# Reshaping a minibinder against ribosomal protein uL22

A leucine stands exposed on a helix of the large ribosomal subunit protein uL22 from Mycoplasmataceae, with lysines and arginines nearby. This is the site that a 94-residue minibinder is modelled to cover. Every structure and change in binding described here comes from computation, not measurement.

Target: MEAKALAKNIRISSQKANLVCELIRYKTVDQAFSILDTSNKKAASLLKKVLNAAVANATENHGMLNEDLVIIKAVANEGPTIKRYRPRAKGRVDQKLKRTSHLEIVLSDDFNKKEKKITKKSKEITNGTKS

Starting binder: SQPPYYTREEFISRMRDLRRLAKRELRRSGNDDEELRRFIRFITRVLYIFENGDDDDDDDDDDDDEDLLQIFLHALRPNIKEYLKKKKKKKKHQ

A model of the two together, with the target as the first chain:
């Protein structure tokens, strides 16, 4: 089963967000939070919020176990750029560009289980299927 | 004990050292260590972003850089982090 969260218009550039996405991709949720908890500043907080939303969706809406959750997708796509004006000396107005990102996190509760099951029980690819 | 204080320039310098060490270790492995190759590509992207700045002209960019610094220091492979400690220790005792 998979559970996801998408956050739009996060005030972080997609380049910087993708660096963190690469660090947490294919990590367990516990590992990813350990990485993100090293900072409580803006970028870490925003990414933790999205990860928390994905975990809440997994546990509350899909009944997944937190300990089984692995990040199978983490990507930041470029969102709209917010244009703002700042007054500068001599009556100039500088245009400020505030980059945004759309962060998507997808969790799976059987990524590691499938790898182990596939090794031992490759014949039961969808063994949890009901009648 | 107090954690090391890193300026942006010190962070860039440490990342350059890490990349150099990883490239040397990759050559010692016969260029057959995909994890090291992936790590080198990642550090190269980090250096590009930090050296050039992501010019949003936003006061929040300094906070983003601090976040990334803390995250990367934590996420570095322990053995590569240990190589950095060994290198500093050797230079200190020379």
């Amino acid at each position: 089963m998979e559970a996801k969260a998408l956050a739009k218009n996060i005030r972080i550039s997609s380049q910087k967000a993708n660096l963190v996405c690469e660090l947490i991709r294919y990590k367990t949720v516990d590992q990813a939070f350990s990485i993100l908890d090293t900072s409580n500043k803006k970028a870490a907080s925003l990414l933790k919020k999205v990860l928390n939303a994905a975990v809440a969706n997994a546990t509350e809406n899909h009944g997944m176990l937190n300990e089984d959750l692995v990040i199978i997708k983490a990507v930041a796509n470029e969102g709209p750029t917010i244009k703002r004006y700042r007054p500068r000396a001599k009556g100039r107005v500088d245009q400020k560009l505030k980059r945004t990102s759309h962060l998507e996190i997808v969790l799976s509760d059987d990524f590691n289980k499938k790898e182990k099951k596939i090794t031992k029980k490759s014949k039961e690819i969808t063994n949890g299927t009901k009648s | 004990s107090q954690p090391p204080y890193y300026t942006r320039e010190e962070f860039i310098s440490r990342m350059r050292d890490l990349r150099r060490l990883a490239k040397r270790e990759l050559r010692r492995s016969g260029n057959d260590d995909e994890e090291l190759r992936r790590f080198i590509r990642f550090i190269t992207r980090v250096l590009y972003i930090f050296e050039n700045g992501d010019d949003d002209d936003d006061d929040d960019d300094d906070d983003d850089d601090e976040d990334l610094l803390q995250i990367f220091l934590h996420a570095l492979r322990p053995n590569i982090k240990e190589y950095l400690k060994k290198k500093k220790k050797k230079k200190k005792h020379q």

That leucine is the target's Leu19. The binder's second helix meets it with Phe42, Arg45, Val46 and Ile49, while the third helix reaches toward target residues Ile35 to Ala44. Between these helices, an aspartate-rich loop faces the target's positive charges. All replacements are in the binder, and each mutant is compared with the current lead, initially the starting design.

## Arg38→Phe, Phe72→Leu and His74→Asn

As long as Arg38→Phe, Phe72→Leu and His74→Asn are included, the binder is predicted to outbind the starting design by far. Leu72 keeps the phenylalanine's contacts with target Leu19 and Leu23 and adds Val20, so a branched side chain may fit this hydrophobic patch better. Asn74 rests on target Thr38 as histidine did, and position 38 of the binder has no lasting contact either way. No single replacement can be credited, and all three enter the current lead.

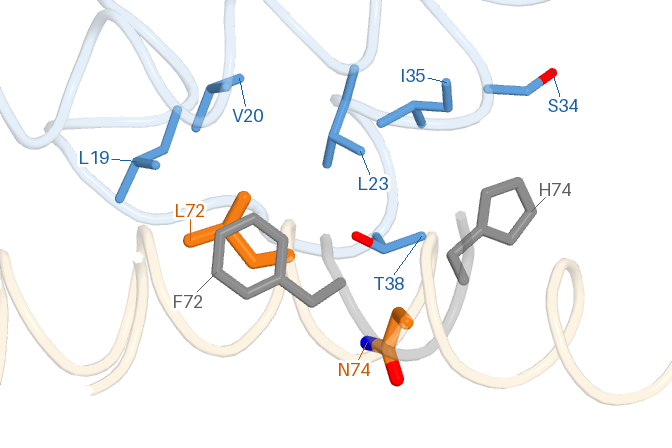
Phe72→Leu and His74→Asn near target Leu19, Val20, Leu23 and Thr38, with old side chains gray, new ones orange and target residues blue. Throughout, dashed lines are the polar contacts of just the one model drawn; only those that persist from model to model count as bonds in the text.

## Ile49→Gln, Ile71→His and Leu72→Phe

Combining Ile49→Gln, Ile71→His and Leu72→Phe is likely a major setback for binding. The mutant cannot be placed reliably on the target. In the current lead, Ile49 lies against target Gln15, Lys16 and Leu19, and Ile71 nestles among Val20, Ile35, Leu36, Ser39 and Ala44. Polar groups are plausibly costly in such nonpolar surroundings, though the three effects cannot be separated.

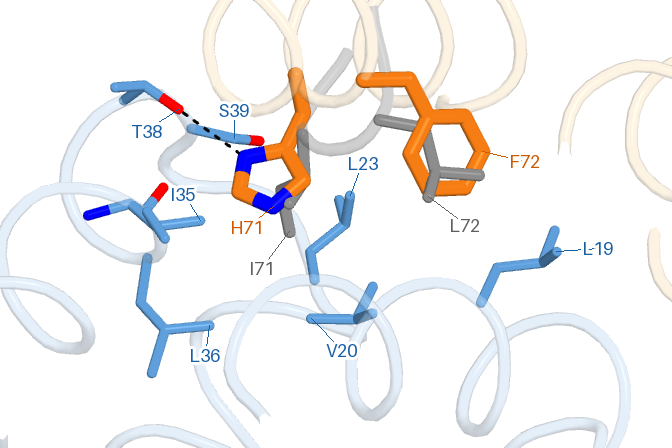
Ile71→His and Leu72→Phe near target Leu19, Val20, Leu23, Ile35 and Leu36.

## Ala75→Gly

Computed for Ala75→Gly: essentially unaltered binding. The alanine's methyl group rests on target Ile35, whereas glycine only grazes Ile35 and Leu23. That small contact seems dispensable, and the current lead stays.

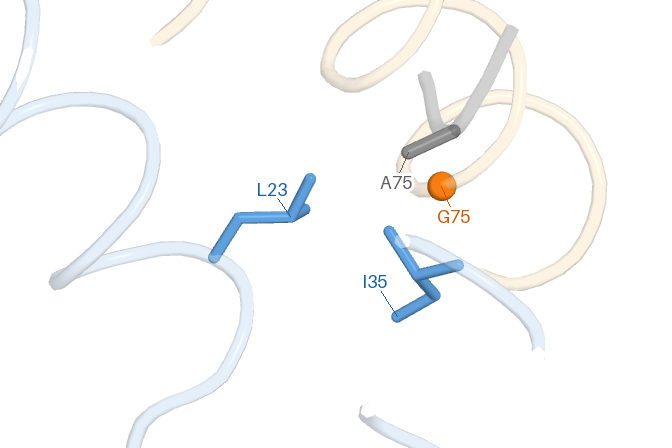
Ala75→Gly beside target Leu23 and Ile35.

## Asp55→Ala

If Asp55→Ala goes ahead, the current lead is expected to be matched, and so it remains. Alanine gives up a salt bridge to target Lys16 and a contact with Arg99. The binder's Asp57 now pairs with Arg99, suggesting that neighbouring aspartates can cover for one another.

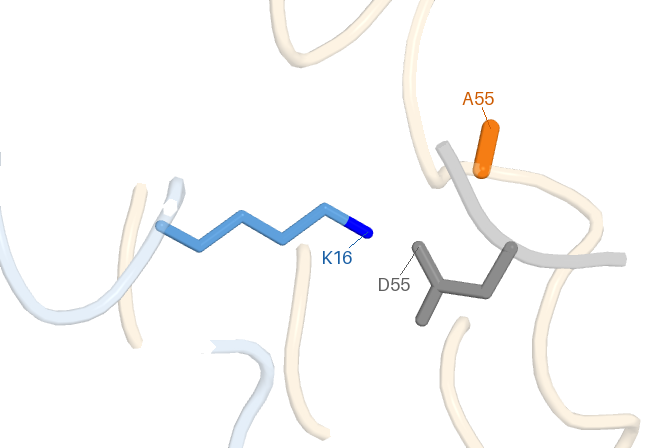
Asp55→Ala near target Lys16, with the old binder laid onto the new pose.

## Asp64→Gln

With Asp64→Gln included, the binder should outbind the current lead, according to the prediction. Aspartate, early in the third helix, only brushes target Arg11 and Ala43. The longer, neutral glutamine hydrogen-bonds to the Arg11 backbone and lies against Ile12. Its reach and its ability to donate a hydrogen bond probably outweigh the loss of the binder's Asp58 salt bridges to target Arg86 and Arg88. This mutant becomes the current lead.

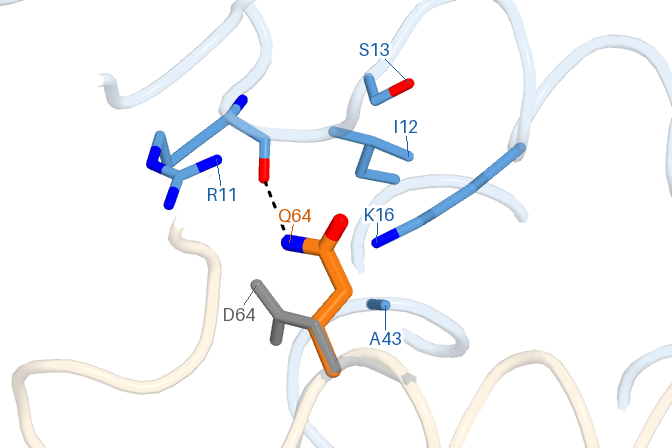
Asp64→Gln beside target Arg11, Ile12 and Ala43.

## Phe42→Leu

Phe42→Leu is likely a setback for predicted binding. The phenyl ring spans target Leu19, Glu22 and Leu23, but leucine reaches only the latter two. Less coverage of Leu19 is a reasonable explanation, and Phe42 is retained.

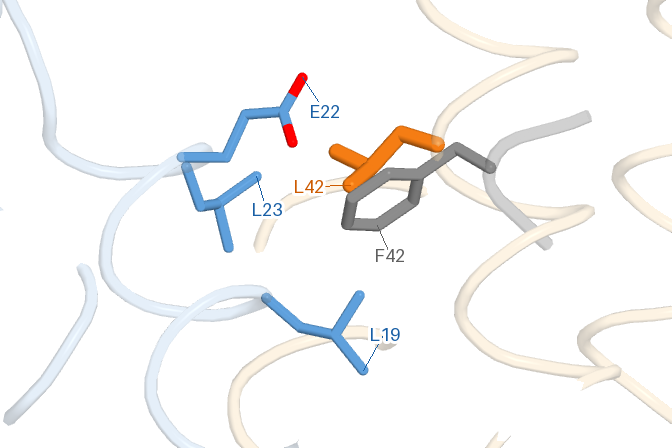
Phe42→Leu beside target Leu19, Glu22 and Leu23.

## Thr44→Ser

Computed for Thr44→Ser: binding much as before. Neither side chain holds a contact with the target, so dropping a methyl group here has little to disturb. The current lead keeps threonine.

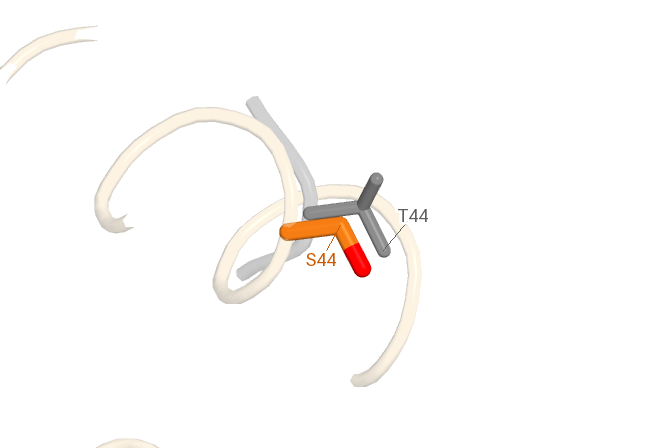
Thr44→Ser, with no target residue close enough to draw.

## Val46→Thr

If Val46→Thr goes ahead, the mutant is predicted to match the current lead. Threonine has nearly the shape of valine and still leans on target Leu19, which may be why its hydroxyl is tolerated. Valine stays.

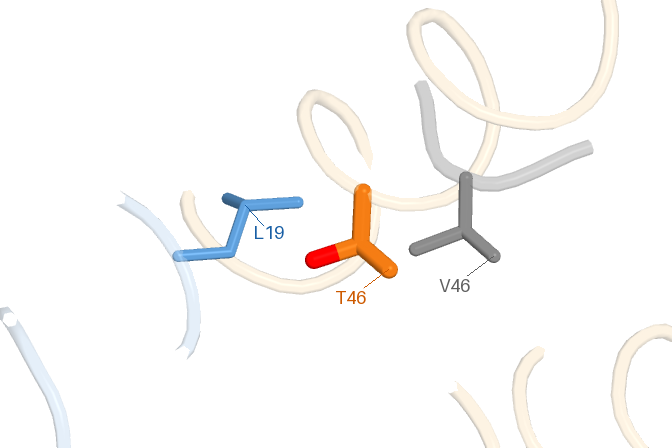
Val46→Thr beside target Leu19.

## Asp57→Arg

As long as Asp57→Arg is the only change, modelled binding tracks the current lead closely. Aspartate skims target Arg11, and arginine skims Lys96. Reversing the charge probably matters little because neither is firmly engaged. The replacement is not adopted.

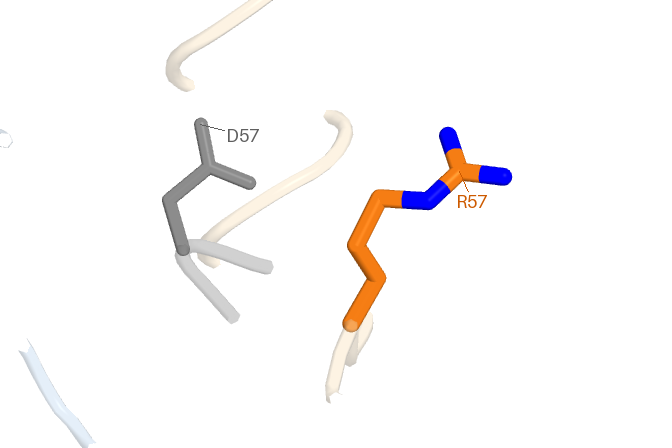
Asp57→Arg, with the old binder laid onto the new pose and no target residue close enough to draw.

## Gly53→Asp

Gly53→Asp is likely a wash for binding. Glycine has no stable contact, while aspartate forms a salt bridge with target Lys16. However, the binder's Ile49 loses touch with that lysine, and its Glu66 parts from target Lys41. Gains and losses may cancel, and the current lead stands.

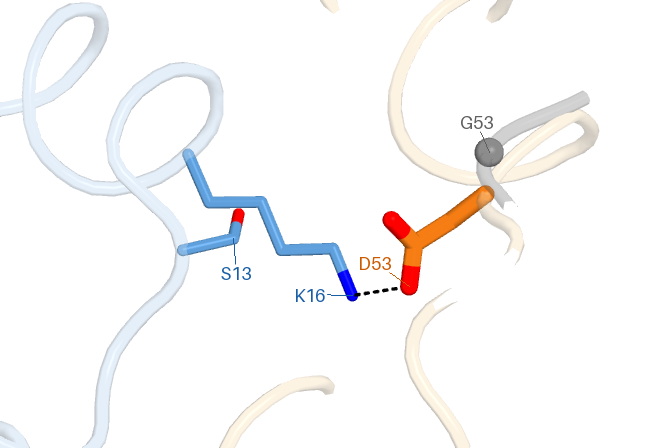
Gly53→Asp near target Ser13 and Lys16.

## Asp62→Glu, Asp67→Glu and Leu72→Phe

Computed for Asp62→Glu, Asp67→Glu and Leu72→Phe together: weaker binding. Glu62 loses the aspartate's contact with target Lys42. Asp67 hydrogen-bonds to target Ser39 and the backbone of Lys42, Ala43 and Ala44, and the longer glutamate misses the Lys42 bond. Phe72 touches the same residues as leucine, but the binder's Ile71 leaves target Ile35 and Ala44. The added bulk may unseat the third helix, and the mutant is set aside.

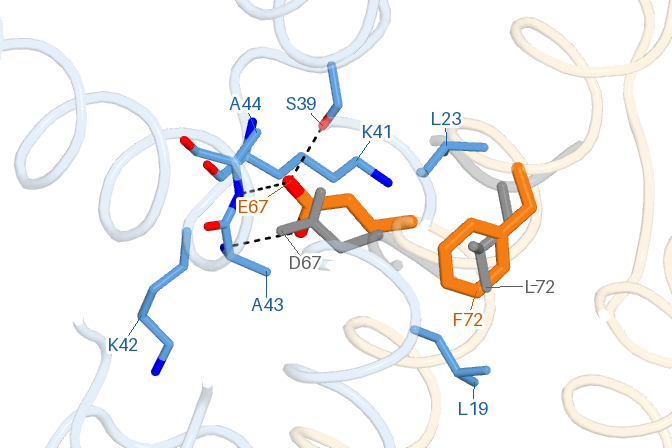
Asp67→Glu and Leu72→Phe near target Leu19, Leu23, Ser39 and Lys41 to Ala44.

## Gly53→Asp, Ala75→Gly and Lys92→Ala

If Gly53→Asp, Ala75→Gly and Lys92→Ala go ahead, the current lead is expected to be equalled. Asp53 again pairs with target Lys16, Gly75 loosens the contact with Ile35, and position 92 has no steady partner before or after. The first two were also neutral individually, and none is kept.

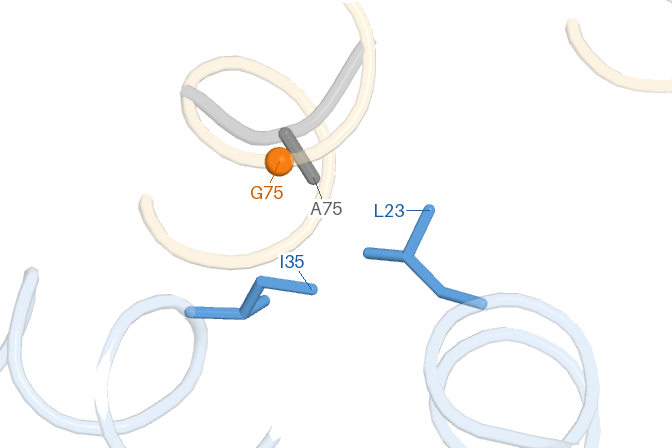
Ala75→Gly near target Leu23 and Ile35.

## Phe42→Leu, Phe50→Asn and Leu68→Val

With Phe42→Leu, Phe50→Asn and Leu68→Val included, predicted binding falls far below the current lead's. No dependable binding arrangement emerges. In the current lead, both phenylalanines cover target Leu19, Phe50 also meets Lys16, and Leu68 touches Lys16 and Ala43. All three replacements shed hydrophobic surface. Leu42 was already unfavorable alone, and the other two probably compound the loss.

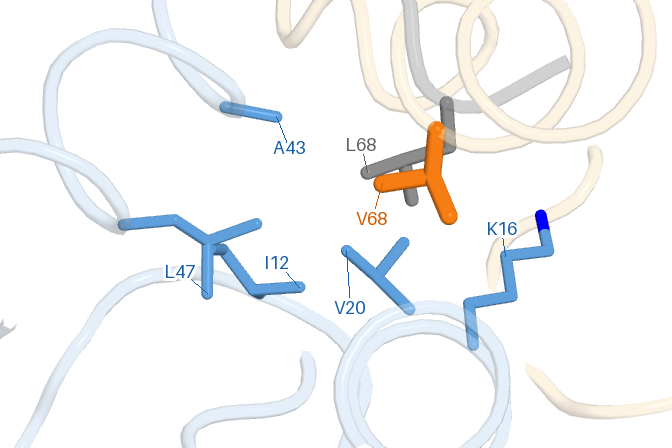
Leu68→Val near target Ile12, Lys16, Val20, Ala43 and Leu47.

## Tyr5→Phe, Asp56→Glu and Asp67→Thr

The combination of Tyr5→Phe, Asp56→Glu and Asp67→Thr is likely a wash for binding. Either ring at position 5 just grazes target Lys41. Glu56 loses the aspartate's links to target Arg11, Lys96 and Leu97. Thr67 still sits against target Lys41, Ala43 and Ala44, but without the aspartate's hydrogen bonds. The contacts do not explain why these losses cost so little. The current lead is unchanged.

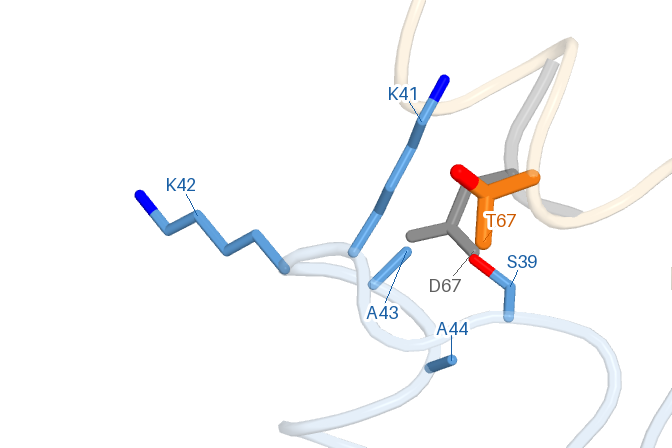
Asp67→Thr beside target Ser39 and Lys41 to Ala44.

## Leu76→Ile

Computed for Leu76→Ile: no appreciable change in binding. Both isomers make only glancing contact with target Leu23, so their branching presumably matters little. Leucine remains.

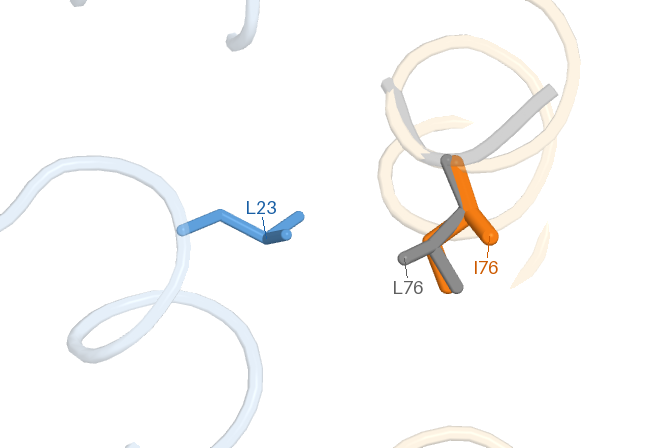
Leu76→Ile near target Leu23.

## Asp67→Ala, Leu68→Tyr and Leu76→Phe

If Asp67→Ala, Leu68→Tyr and Leu76→Phe go ahead, the current lead is predicted to be much the better binder. Ala67 retains only a contact with target Lys41, and Phe76 loses the light touch on Leu23. Tyr68 adds target Ala17 and Val20 to the leucine's contacts, but the binder's Ile49 and Phe50 lose Lys16 and Leu19, respectively. The large ring may crowd the interface while alanine underfills its site, though neither effect is isolated.

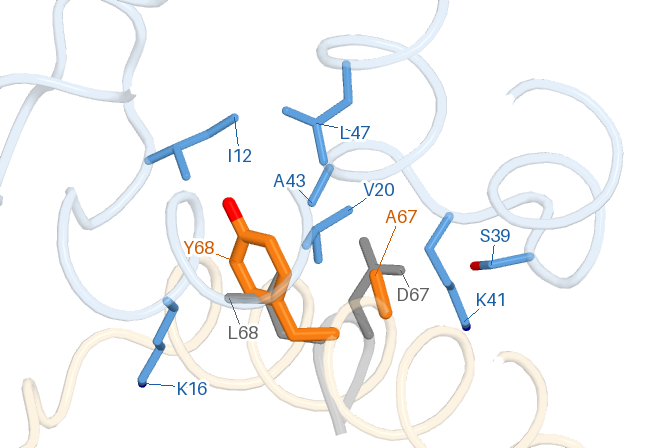
Leu68→Tyr and Asp67→Ala near target Lys16, Val20, Ser39, Lys41 and Ala43.

## Phe50→Met, Asp57→Ser and Ile71→Val

As long as Phe50→Met, Asp57→Ser and Ile71→Val are included, the binder is expected to underperform the current lead badly. It shifts on the target, and Met50 loses the ring's contacts with Lys16 and Leu19. Val71 keeps only target Ile35 from the isoleucine's pocket, and Ser57 no longer brushes Arg11. Since position 57 tolerated arginine, the hydrophobic replacements are the likelier cause. None is carried forward.

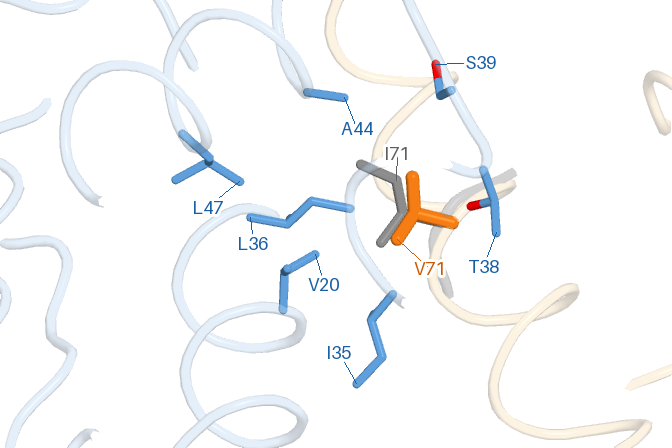
Ile71→Val near target Val20, Ile35, Leu36, Ser39 and Ala44.

## What this target wants from a binder

The best design overall carries Arg38→Phe, Asp64→Gln, Phe72→Leu and His74→Asn, and is predicted to bind far better than the starting design.

Final binder: SQPPYYTREEFISRMRDLRRLAKRELRRSGNDDEELRFFIRFITRVLYIFENGDDDDDDDDDDQDEDLLQILLNALRPNIKEYLKKKKKKKKHQ

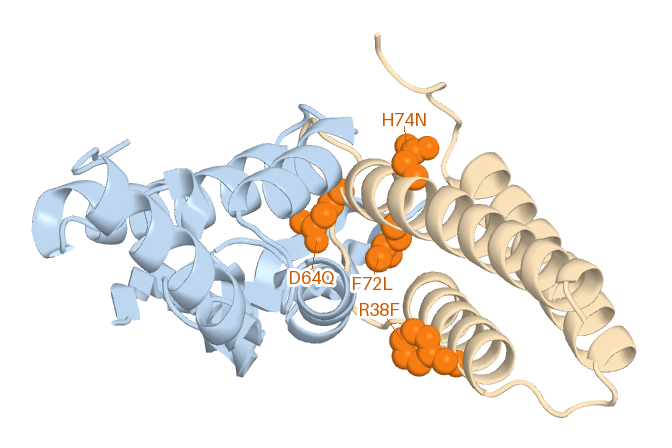
The final complex, with the target pale blue, the binder pale orange and side chains that differ from the start as orange spheres.

The predictions favor close hydrophobic cover over the target's Leu19, Val20 and Leu23 and the neighbouring pocket by Ile35 and Ala44. In the binder, that means phenylalanine at 42 and 50, isoleucine at 49 and 71, and leucine at 68 and 72. Of these, only position 42 was changed alone, so the other preferences are inferred from combinations.

At binder position 64, the predictions favor glutamine, which reaches the backbone of target Arg11. At 67, a compact polar residue appears to suit: aspartate hydrogen-bonds to the target backbone, although a mutant carrying threonine holds its own. The acidic loop complements the target's lysines and arginines, but its individual salt bridges seem interchangeable, and adding one brings no predicted gain. Binder positions 44, 46, 75 and 76 accept conservative changes.

The predictions argue against shrinking the central hydrophobic side chains or making them polar, and against aromatic rings at 68 or 72. Filling the space around target Leu19 and Val20 snugly appears to matter more than adding charged contacts at the edge.